The target is a heme-binding protein from the Terrabacteria group, possibly a single domain of it.

Target sequence: MQSGDRSTILLEEAQAVIQAAMEKAREIGQPMNVAVVDNGRDLKAFARMEDAWLGSINIAVDKAFTSASFLMPTQELAEMTQPGQPLYGLETTNEGRVINFAGGIPLMRGEEVAGAVGVSGGTVDQDQEVAEAGAAAF

Starting nanobody (VHH) sequence: QVQLVESGGGLVQAGGSLRLSCAASGITSRINSMAWYRQDPGKQRALVARIFRSGITYYDDSVKGRFTISRDNAKNTVHLQMNSLKPEDTAVYYCNARGPLNIDDYWGQGTQVTVSS

Folding the sequences together gives this model.
């Protein structure tokens, strides 16, 4: 039985997520930064593909951080954080690390967040597609 | 007031299929995710599947490949297609909906699924 089992993502699992994400990125022709954080929101694994934007490194990490923090894909925050919406201003919290556009996805083990994956380097739709491919390997 | 109404439960033979449906009414705010939970006698409710507004899904390992969750965002409905049913799938199934940041947590009344040998 799983007595003493930890819910947080293992390194091997994080590496599998990253590999699947990079395979999708190659298929669509868009170099990406791919980050996986654990259930404590700390970086577990990271890969920067050749030619991926340097400015997207921290965005990928913070998409993963955001997803693990709010237990939802970062895409879900986009509408709620617009002017006039209930969570307008959310991105200024958490020391400015909240990313409110697509590309971050929680990695769930049942109801528990084991970690999250964040992808950045292309359009937000490309980032999301790559993140979904990575998450599917979890 | 928000109400979730389940339908589609019943008795089915092992190997058969059922499709559960849940409609949410009285919604005044966005529903970020919808889910199906099951409850066995004497146990806490356990997640079976969840779907976010974006279409991203999560499944319990015991149902992967057999169950498919889907939602219609415009109608605030969620469905669970249950294929290749086994006797151990017998339980009361509950619809769940969550609003922004999990502050609003709504539950249906439950629908019985019974899978006979």
């Amino acid at each position: 039985m799983q007595s003493g089992d930890r819910s947080t993502i293992l390194l091997e699992e994080a590496q599998a997520v990253i590999q699947a994400a990079m395979e999708k990125a190659r298929e669509i022709g868009q170099p990406m930064n791919v980050a996986v954080v654990d259930n404590g929101r700390d970086l577990k694994a990271f890969a920067r593909m050749e030619d991926a934007w340097l400015g997207s490194i921290n965005i990928a990490v913070d998409k993963a951080f955001t997803s693990a923090s709010f237990l939802m894909p970062t895409q879900e925050l986009a509408e709620m954080t617009q002017p006039g919406q209930p969570l307008y201003g959310l991105e200024t919290t958490n020391e400015g690390r909240v990313i409110n556009f697509a590309g971050g996805i929680p990695l769930m083990r049942g109801e528990e967040v084991a970690g999250a994956v964040g992808v950045s380097g292309g359009t937000v739709d490309q980032d999301q597609e790559v993140a979904e491919a990575g998450a599917a390997a979890f | 007031q928000v109400q979730l109404v389940e339908s589609g439960g019943g008795l089915v033979q092992a190997g058969g299929s059922l499709r559960l449906s849940c409609a949410a009414s009285g919604i005044t705010s966005r529903i970020n995710s919808m889910a199906w939970y099951r409850q066995d006698p004497g146990k806490q409710r356990a997640l079976v599947a969840r779907i976010f507004r974006s279409g991203i899904t999560y499944y319990d390992d015991s149902v992967k490949g057999r169950f498919t969750i889907s939602r219609d965002n415009a109608k605030n409905t969620v469905h669970l297609q249950m294929n290749s049913l086994k006797p151990e799938d017998t339980a009361v199934y509950y619809c769940n909906a969550r609003g922004p940041l999990n502050i609003d947590d709504y539950w249906g009344q439950g629908t019985q699924v019974t899978v006979s040998s």

All structures and effects described here came from computation, and none was measured in an experiment.

## Mutant 1: position 53

The first substitution was R to L at position 53, in the binder's CDR2 (both chains are numbered sequentially, not by an antibody scheme). The starting design could not be placed reliably on the target, so R53 had no known partners. Predicted affinity was lower. The mutant's placement was just as uncertain, leaving no contacts to explain the loss, and the starting sequence remained the working design.

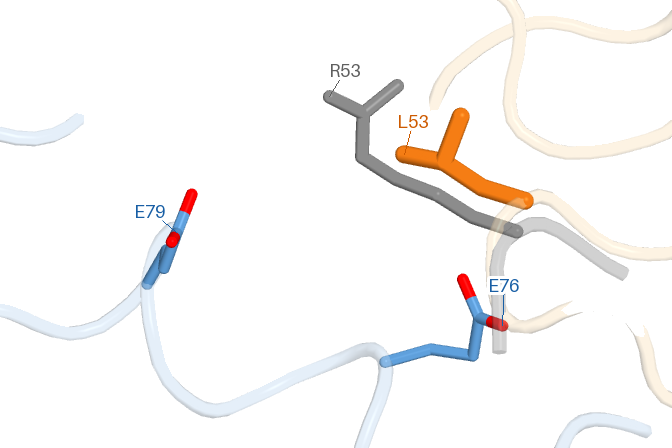
R to L at position 53 near target E76 and E79, with the old side chain in gray, the new one in orange and target residues in blue. Here and below, any dashes link polar atoms that lie close in one sampled model; the text counts only contacts that most of the models share.

## Mutant 2: position 30

In CDR1, R to W at position 30 replaced a charged residue, again without known contacts, with a large aromatic one. The modelled interaction was essentially unchanged. No dependable binding mode emerged, and R30 was kept.

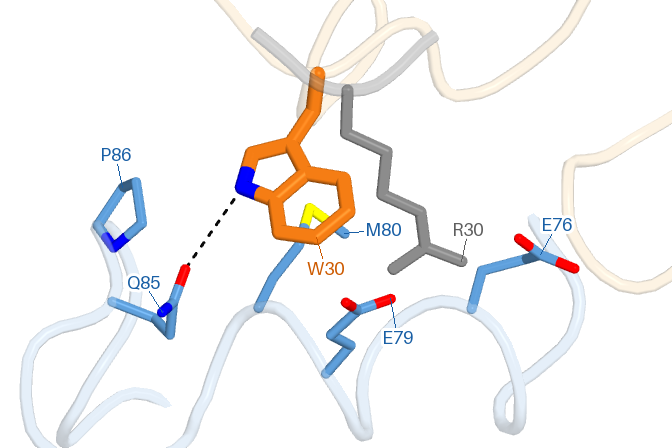
R to W at position 30, with target E76, E79, M80, Q85 and P86.

## Mutant 3: positions 54 and 58

Two CDR2 residues with no established contacts were changed: S to P at position 54 and Y to Q at position 58. The pair was predicted to bind worse and was dropped. Proline restricts the backbone and glutamine lacks tyrosine's ring, but with the complex still undefined, neither could be blamed.

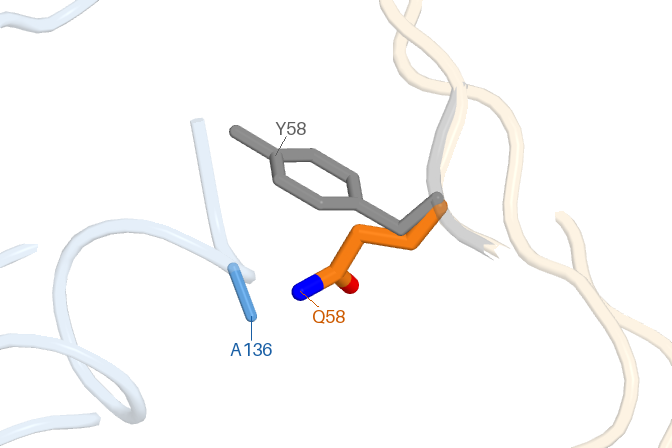
Y to Q at position 58 near target A136, with the old binder laid onto the new pose.

## Mutant 4: positions 52 and 58

F to Y at position 52 added a hydroxyl, while Y to D at position 58 traded a ring for a negative charge. Neither original residue had an assignable partner. The result was a predicted loss. There was still no trustworthy interface to interpret, and both substitutions were discarded.

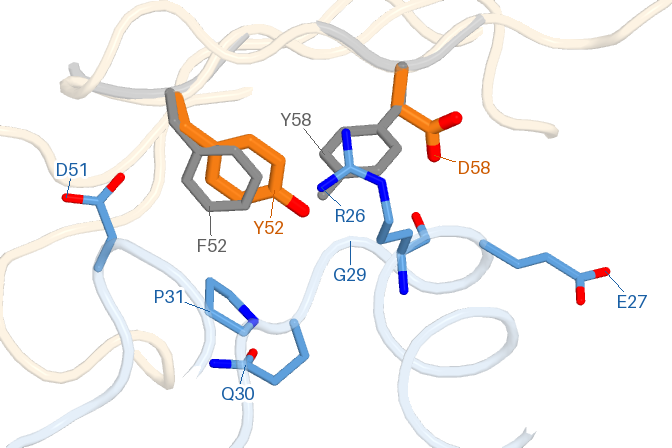
F to Y at position 52 and Y to D at position 58, with target R26, E27, Q30, P31 and D51 and the old binder laid onto the new pose.

## Mutant 5: positions 52 and 101

F to W at position 52 in CDR2 was combined with L to W at position 101 in CDR3, enlarging two hydrophobic residues whose contacts were unknown. Predicted affinity was higher, and this became the working design.

For the first time the binder had a well-defined position. W52 lay against target P73, E76 and P106, and W101 against target F70 and L87. The broad indole rings probably anchored two loops on largely nonpolar surface, although their separate contributions were not resolved.

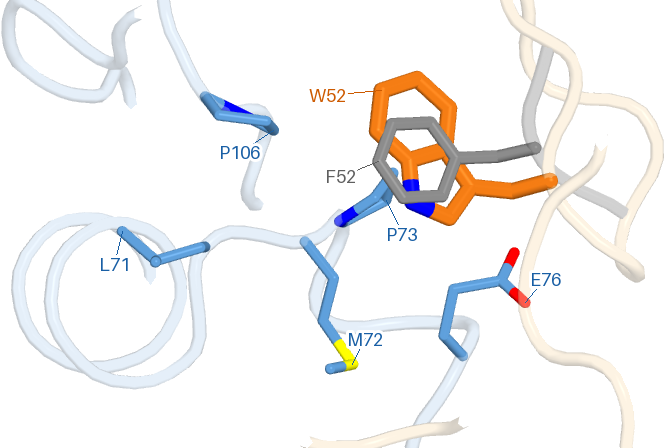
F to W at position 52, with target L71, M72, P73, E76 and P106.

## Mutant 6: positions 52 and 102

W to F at position 52 shrank the ring resting on target P73, E76 and P106. Alongside it, N to S at position 102 shortened a CDR3 residue that only grazed target L71. The predicted loss was large, and neither was kept.

The binder no longer settled in one place, even with W101 present. Since N102 made so little contact, the smaller ring seemed the likelier cause, though the pairing left that unproven.

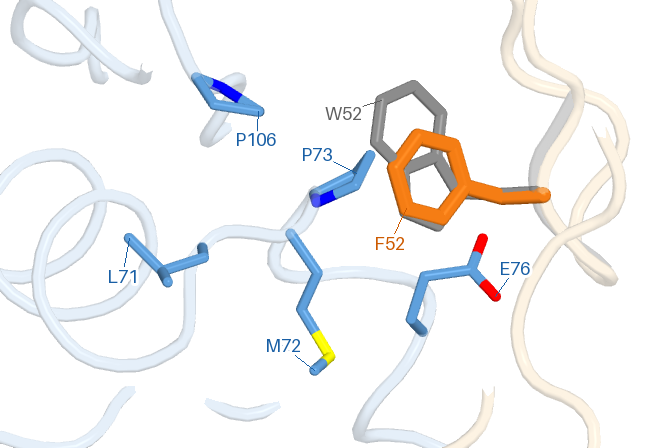
W to F at position 52, laid onto the earlier design's pose, with target L71, M72, P73, E76 and P106.

## Mutant 7: positions 56 and 100

The substitutions were I to H at position 56 in CDR2 and P to L at position 100 in CDR3. I56 had touched target P73, and P100 had just brushed target M80. The modelled interaction got much stronger, and both were carried forward.

H56 kept the P73 contact, reached target I105 and E132, and formed a hydrogen bond with E132. L100 nestled among target M72, M80 and L87, while W52 lost touch with target P106. Histidine plausibly suited a spot with both nonpolar and acidic neighbours, and leucine a hydrophobic patch that proline had hardly reached. Either or both could have driven the gain.

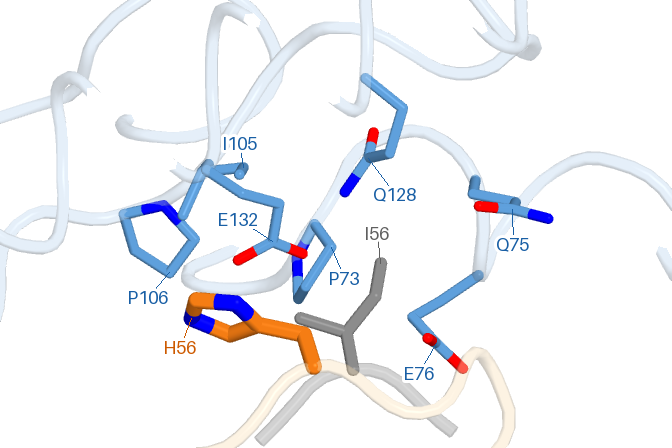
I to H at position 56, with target P73, I105, P106 and E132 among the surrounding residues.

## Mutant 8: positions 58 and 98

Y to Q at position 58 was now paired with R to Y at position 98 in CDR3. Y58 had lain against target M108 and G110, hydrogen bonding to the G110 backbone, and R98 had formed a salt bridge with target E111. The mutant was predicted to bind far worse and was set aside.

Its position on the target became uncertain. Losing the ring, the charge pair or both may have loosened the hold on this stretch of the target.

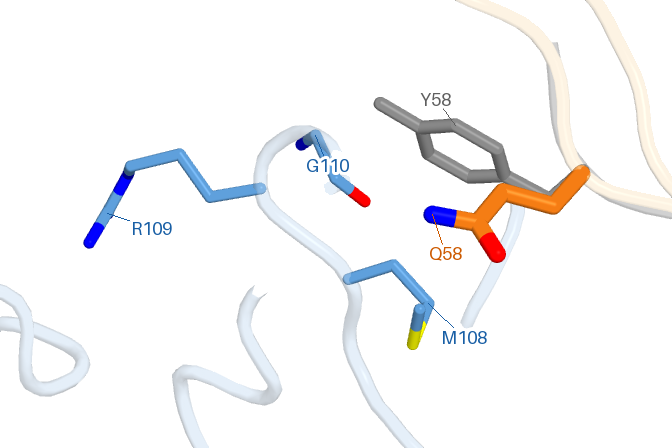
Y to Q at position 58, laid onto the earlier design's pose, with target M108, R109 and G110.

## Mutant 9: position 52

W to Y at position 52 was made alone, changing the ring that covered target P73 and E76. It was predicted to destabilize the complex severely, so W52 stayed.

No reliable binding mode remained. This isolated position 52 and agreed with the phenylalanine mutant: an aromatic side chain was evidently not enough, and the size or shape of the indole probably mattered.

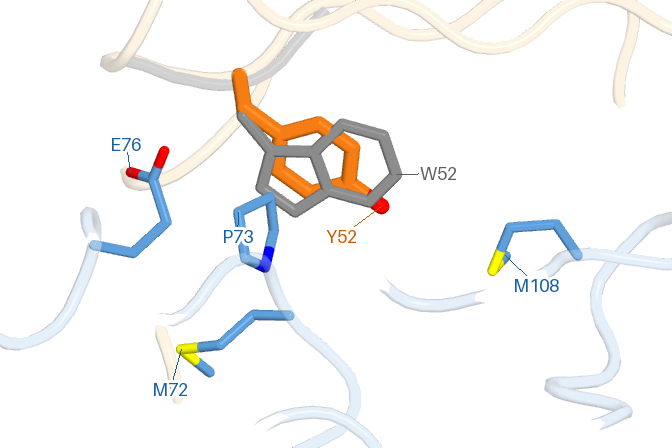
W to Y at position 52, laid onto the earlier design's pose, with target M72, P73, E76 and M108.

## Mutant 10: positions 54 and 56

This mutant carried S to H at position 54 and H to K at position 56. S54 had touched target Q75 and made two hydrogen bonds to target E76, one through backbone. H56 had contacted target P73, I105 and E132, with a hydrogen bond to the last. Predicted affinity fell sharply, and the working design was unchanged.

The model could no longer place the binder with confidence. Histidine may have crowded position 54, and flexible lysine, despite a charge complementary to E132, may have fitted less well than a ring.

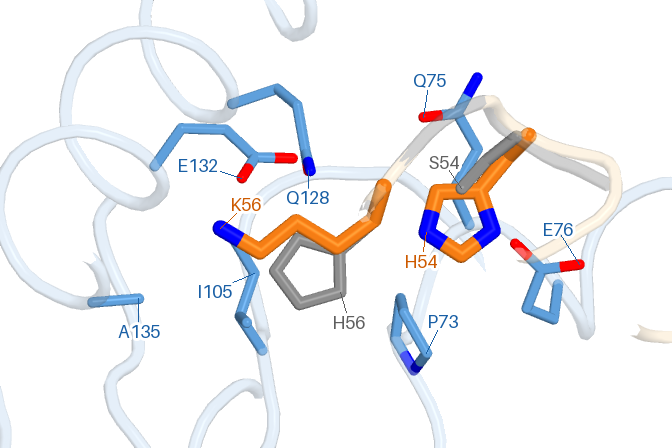
S to H at position 54 and H to K at position 56, laid onto the earlier design's pose, with target P73, Q75, E76, I105 and E132.

## Mutant 11: positions 56 and 100

H to N at position 56 and L to N at position 100 introduced two small amides. H56 had spanned target P73, I105 and E132, and L100 had sat among target M72, M80 and L87. A large predicted loss followed, and both were rejected.

The interface was again unresolved. Asparagine can donate a hydrogen bond, but offers less surface than histidine and is a poor match for leucine's greasy neighbours, so either change might have been responsible.

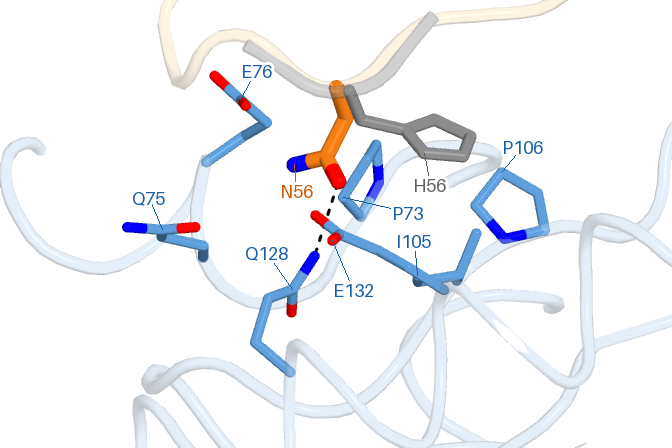
H to N at position 56, with target P73, I105, P106 and E132 among the surrounding residues.

## Mutant 12: positions 32 and 56

N to K at position 32 in CDR1 and H to R at position 56 added two positive charges. N32 had made only glancing contact with target M72 and E76, while H56 held its hydrogen bond to target E132. The modelled interaction got much weaker, and neither was retained.

The binder lost its defined placement. Nearby glutamates apparently did not make long cationic side chains suitable. All three replacements of H56 were consistent with a need for its compact ring, but each had come with a second substitution.

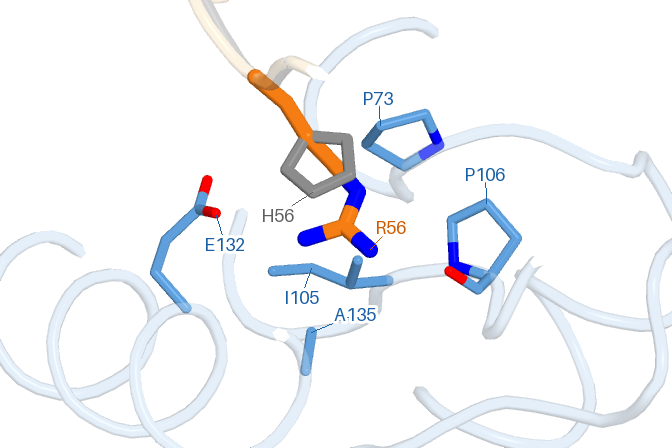
H to R at position 56, laid onto the earlier design's pose, with target P73, I105, P106, E132 and A135.

## Mutant 13: positions 54 and 102

S to G at position 54 removed the side chain of a residue that touched target Q75 and hydrogen bonded to E76. N to P at position 102 altered one that by now had no persistent target contact. Together they were predicted to stabilize the complex, giving a new working design.

G54 kept only the backbone hydrogen bond to E76, and P102 made no lasting contact. Binder L47 also lost contact with target E111, as did W101 with target F70. The contacts did not explain the gain; glycine may have eased the CDR2 turn, or proline stiffened CDR3.

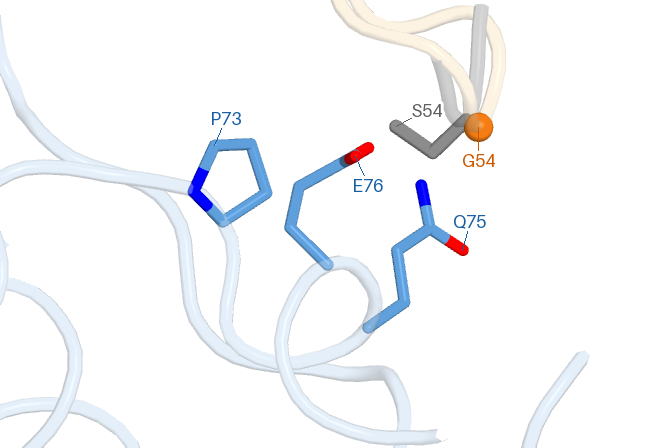
S to G at position 54, with target P73, Q75 and E76.

## Mutant 14: position 103

I to P at position 103 changed another CDR3 residue that did not consistently touch the target. This brought a predicted gain and was carried forward.

P103 made no stable contact either, but binder N32 and L100 now pressed against target E76, and W101 regained target F70. The effect was probably indirect, with consecutive prolines holding CDR3 in a shape that presented L100 and W101 better.

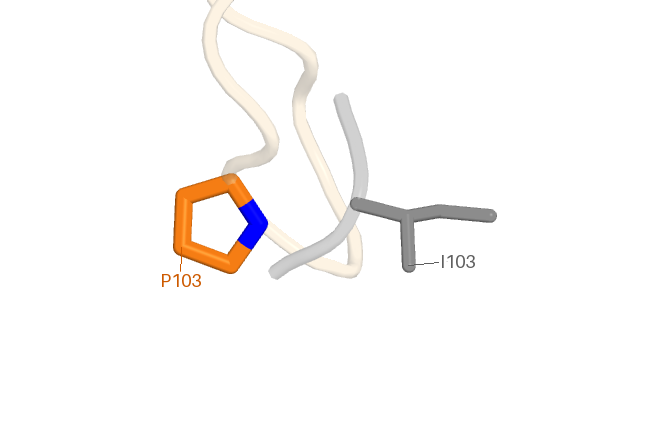
I to P at position 103, with the old binder laid onto the new pose and no target residue close enough to be drawn.

## Mutant 15: positions 54 and 100

G to D at position 54 was combined with L to Y at position 100. G54 had made a backbone hydrogen bond to target E76, and L100 had fitted against target M72, E76 and M80. Predicted affinity was far lower, and the mutant was discarded.

No credible placement survived. Aspartate may have been repelled by E76, and tyrosine may have been too bulky for the leucine's site; the two effects could not be separated.

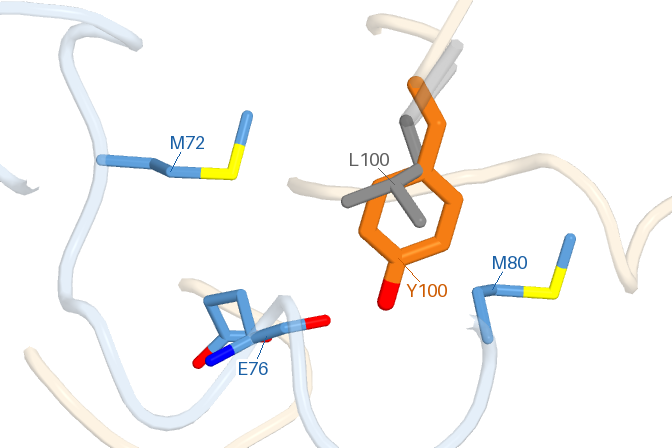
L to Y at position 100, laid onto the earlier design's pose, with target M72, E76 and M80.

## The final design

Mutant 14 was the best overall, with a confidently modelled interface and far higher predicted affinity than the start. It differed from the start at W52, G54, H56, L100, W101, P102 and P103.

Final sequence: QVQLVESGGGLVQAGGSLRLSCAASGITSRINSMAWYRQDPGKQRALVARIWRGGHTYYDDSVKGRFTISRDNAKNTVHLQMNSLKPEDTAVYYCNARGLWPPDDYWGQGTQVTVSS

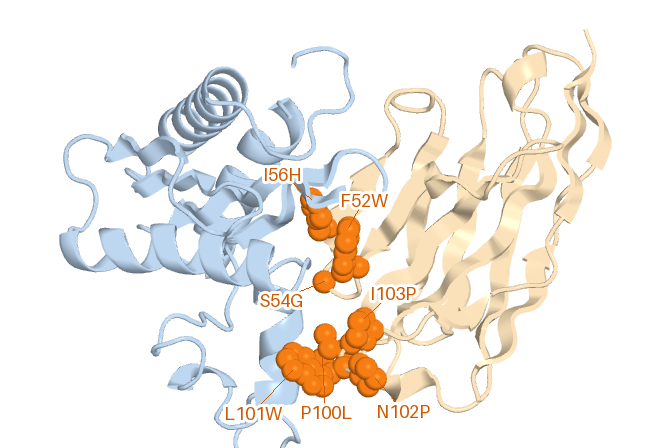
The whole final complex, with the target in pale blue, the binder in pale orange and side chains that differ from the start as orange spheres.

## What the predictions favor

The predictions favored an interface carried by CDR2 and CDR3. In CDR2, that meant tryptophan at position 52 over target P73 and E76, histidine at 56 against target P73 and I105 with a hydrogen bond to E132, and tyrosine at 58 along target M108 and G110. Position 54 suited a small residue, with the backbones of R53 and G54 hydrogen bonding to target E76.

In CDR3, they favored leucine at position 100 against target M72, E76 and M80, and tryptophan at 101 against target F70, L87 and L90, followed by prolines that probably shaped the loop. Binder N32 added contact with target E76, and framework Y37 and L47 met target E111, Y37 through a hydrogen bond.

The clearest thing to avoid was a smaller ring at position 52. Evidence from paired substitutions, and therefore less certain, also argued against bulk or negative charge at 54, lysine, arginine or asparagine at 56, asparagine or tyrosine at 100, and giving up Y58 and R98. Despite the site's glutamates, the predictions favored well-fitted rings, hydrophobic contact and specific hydrogen bonds over added positive charge.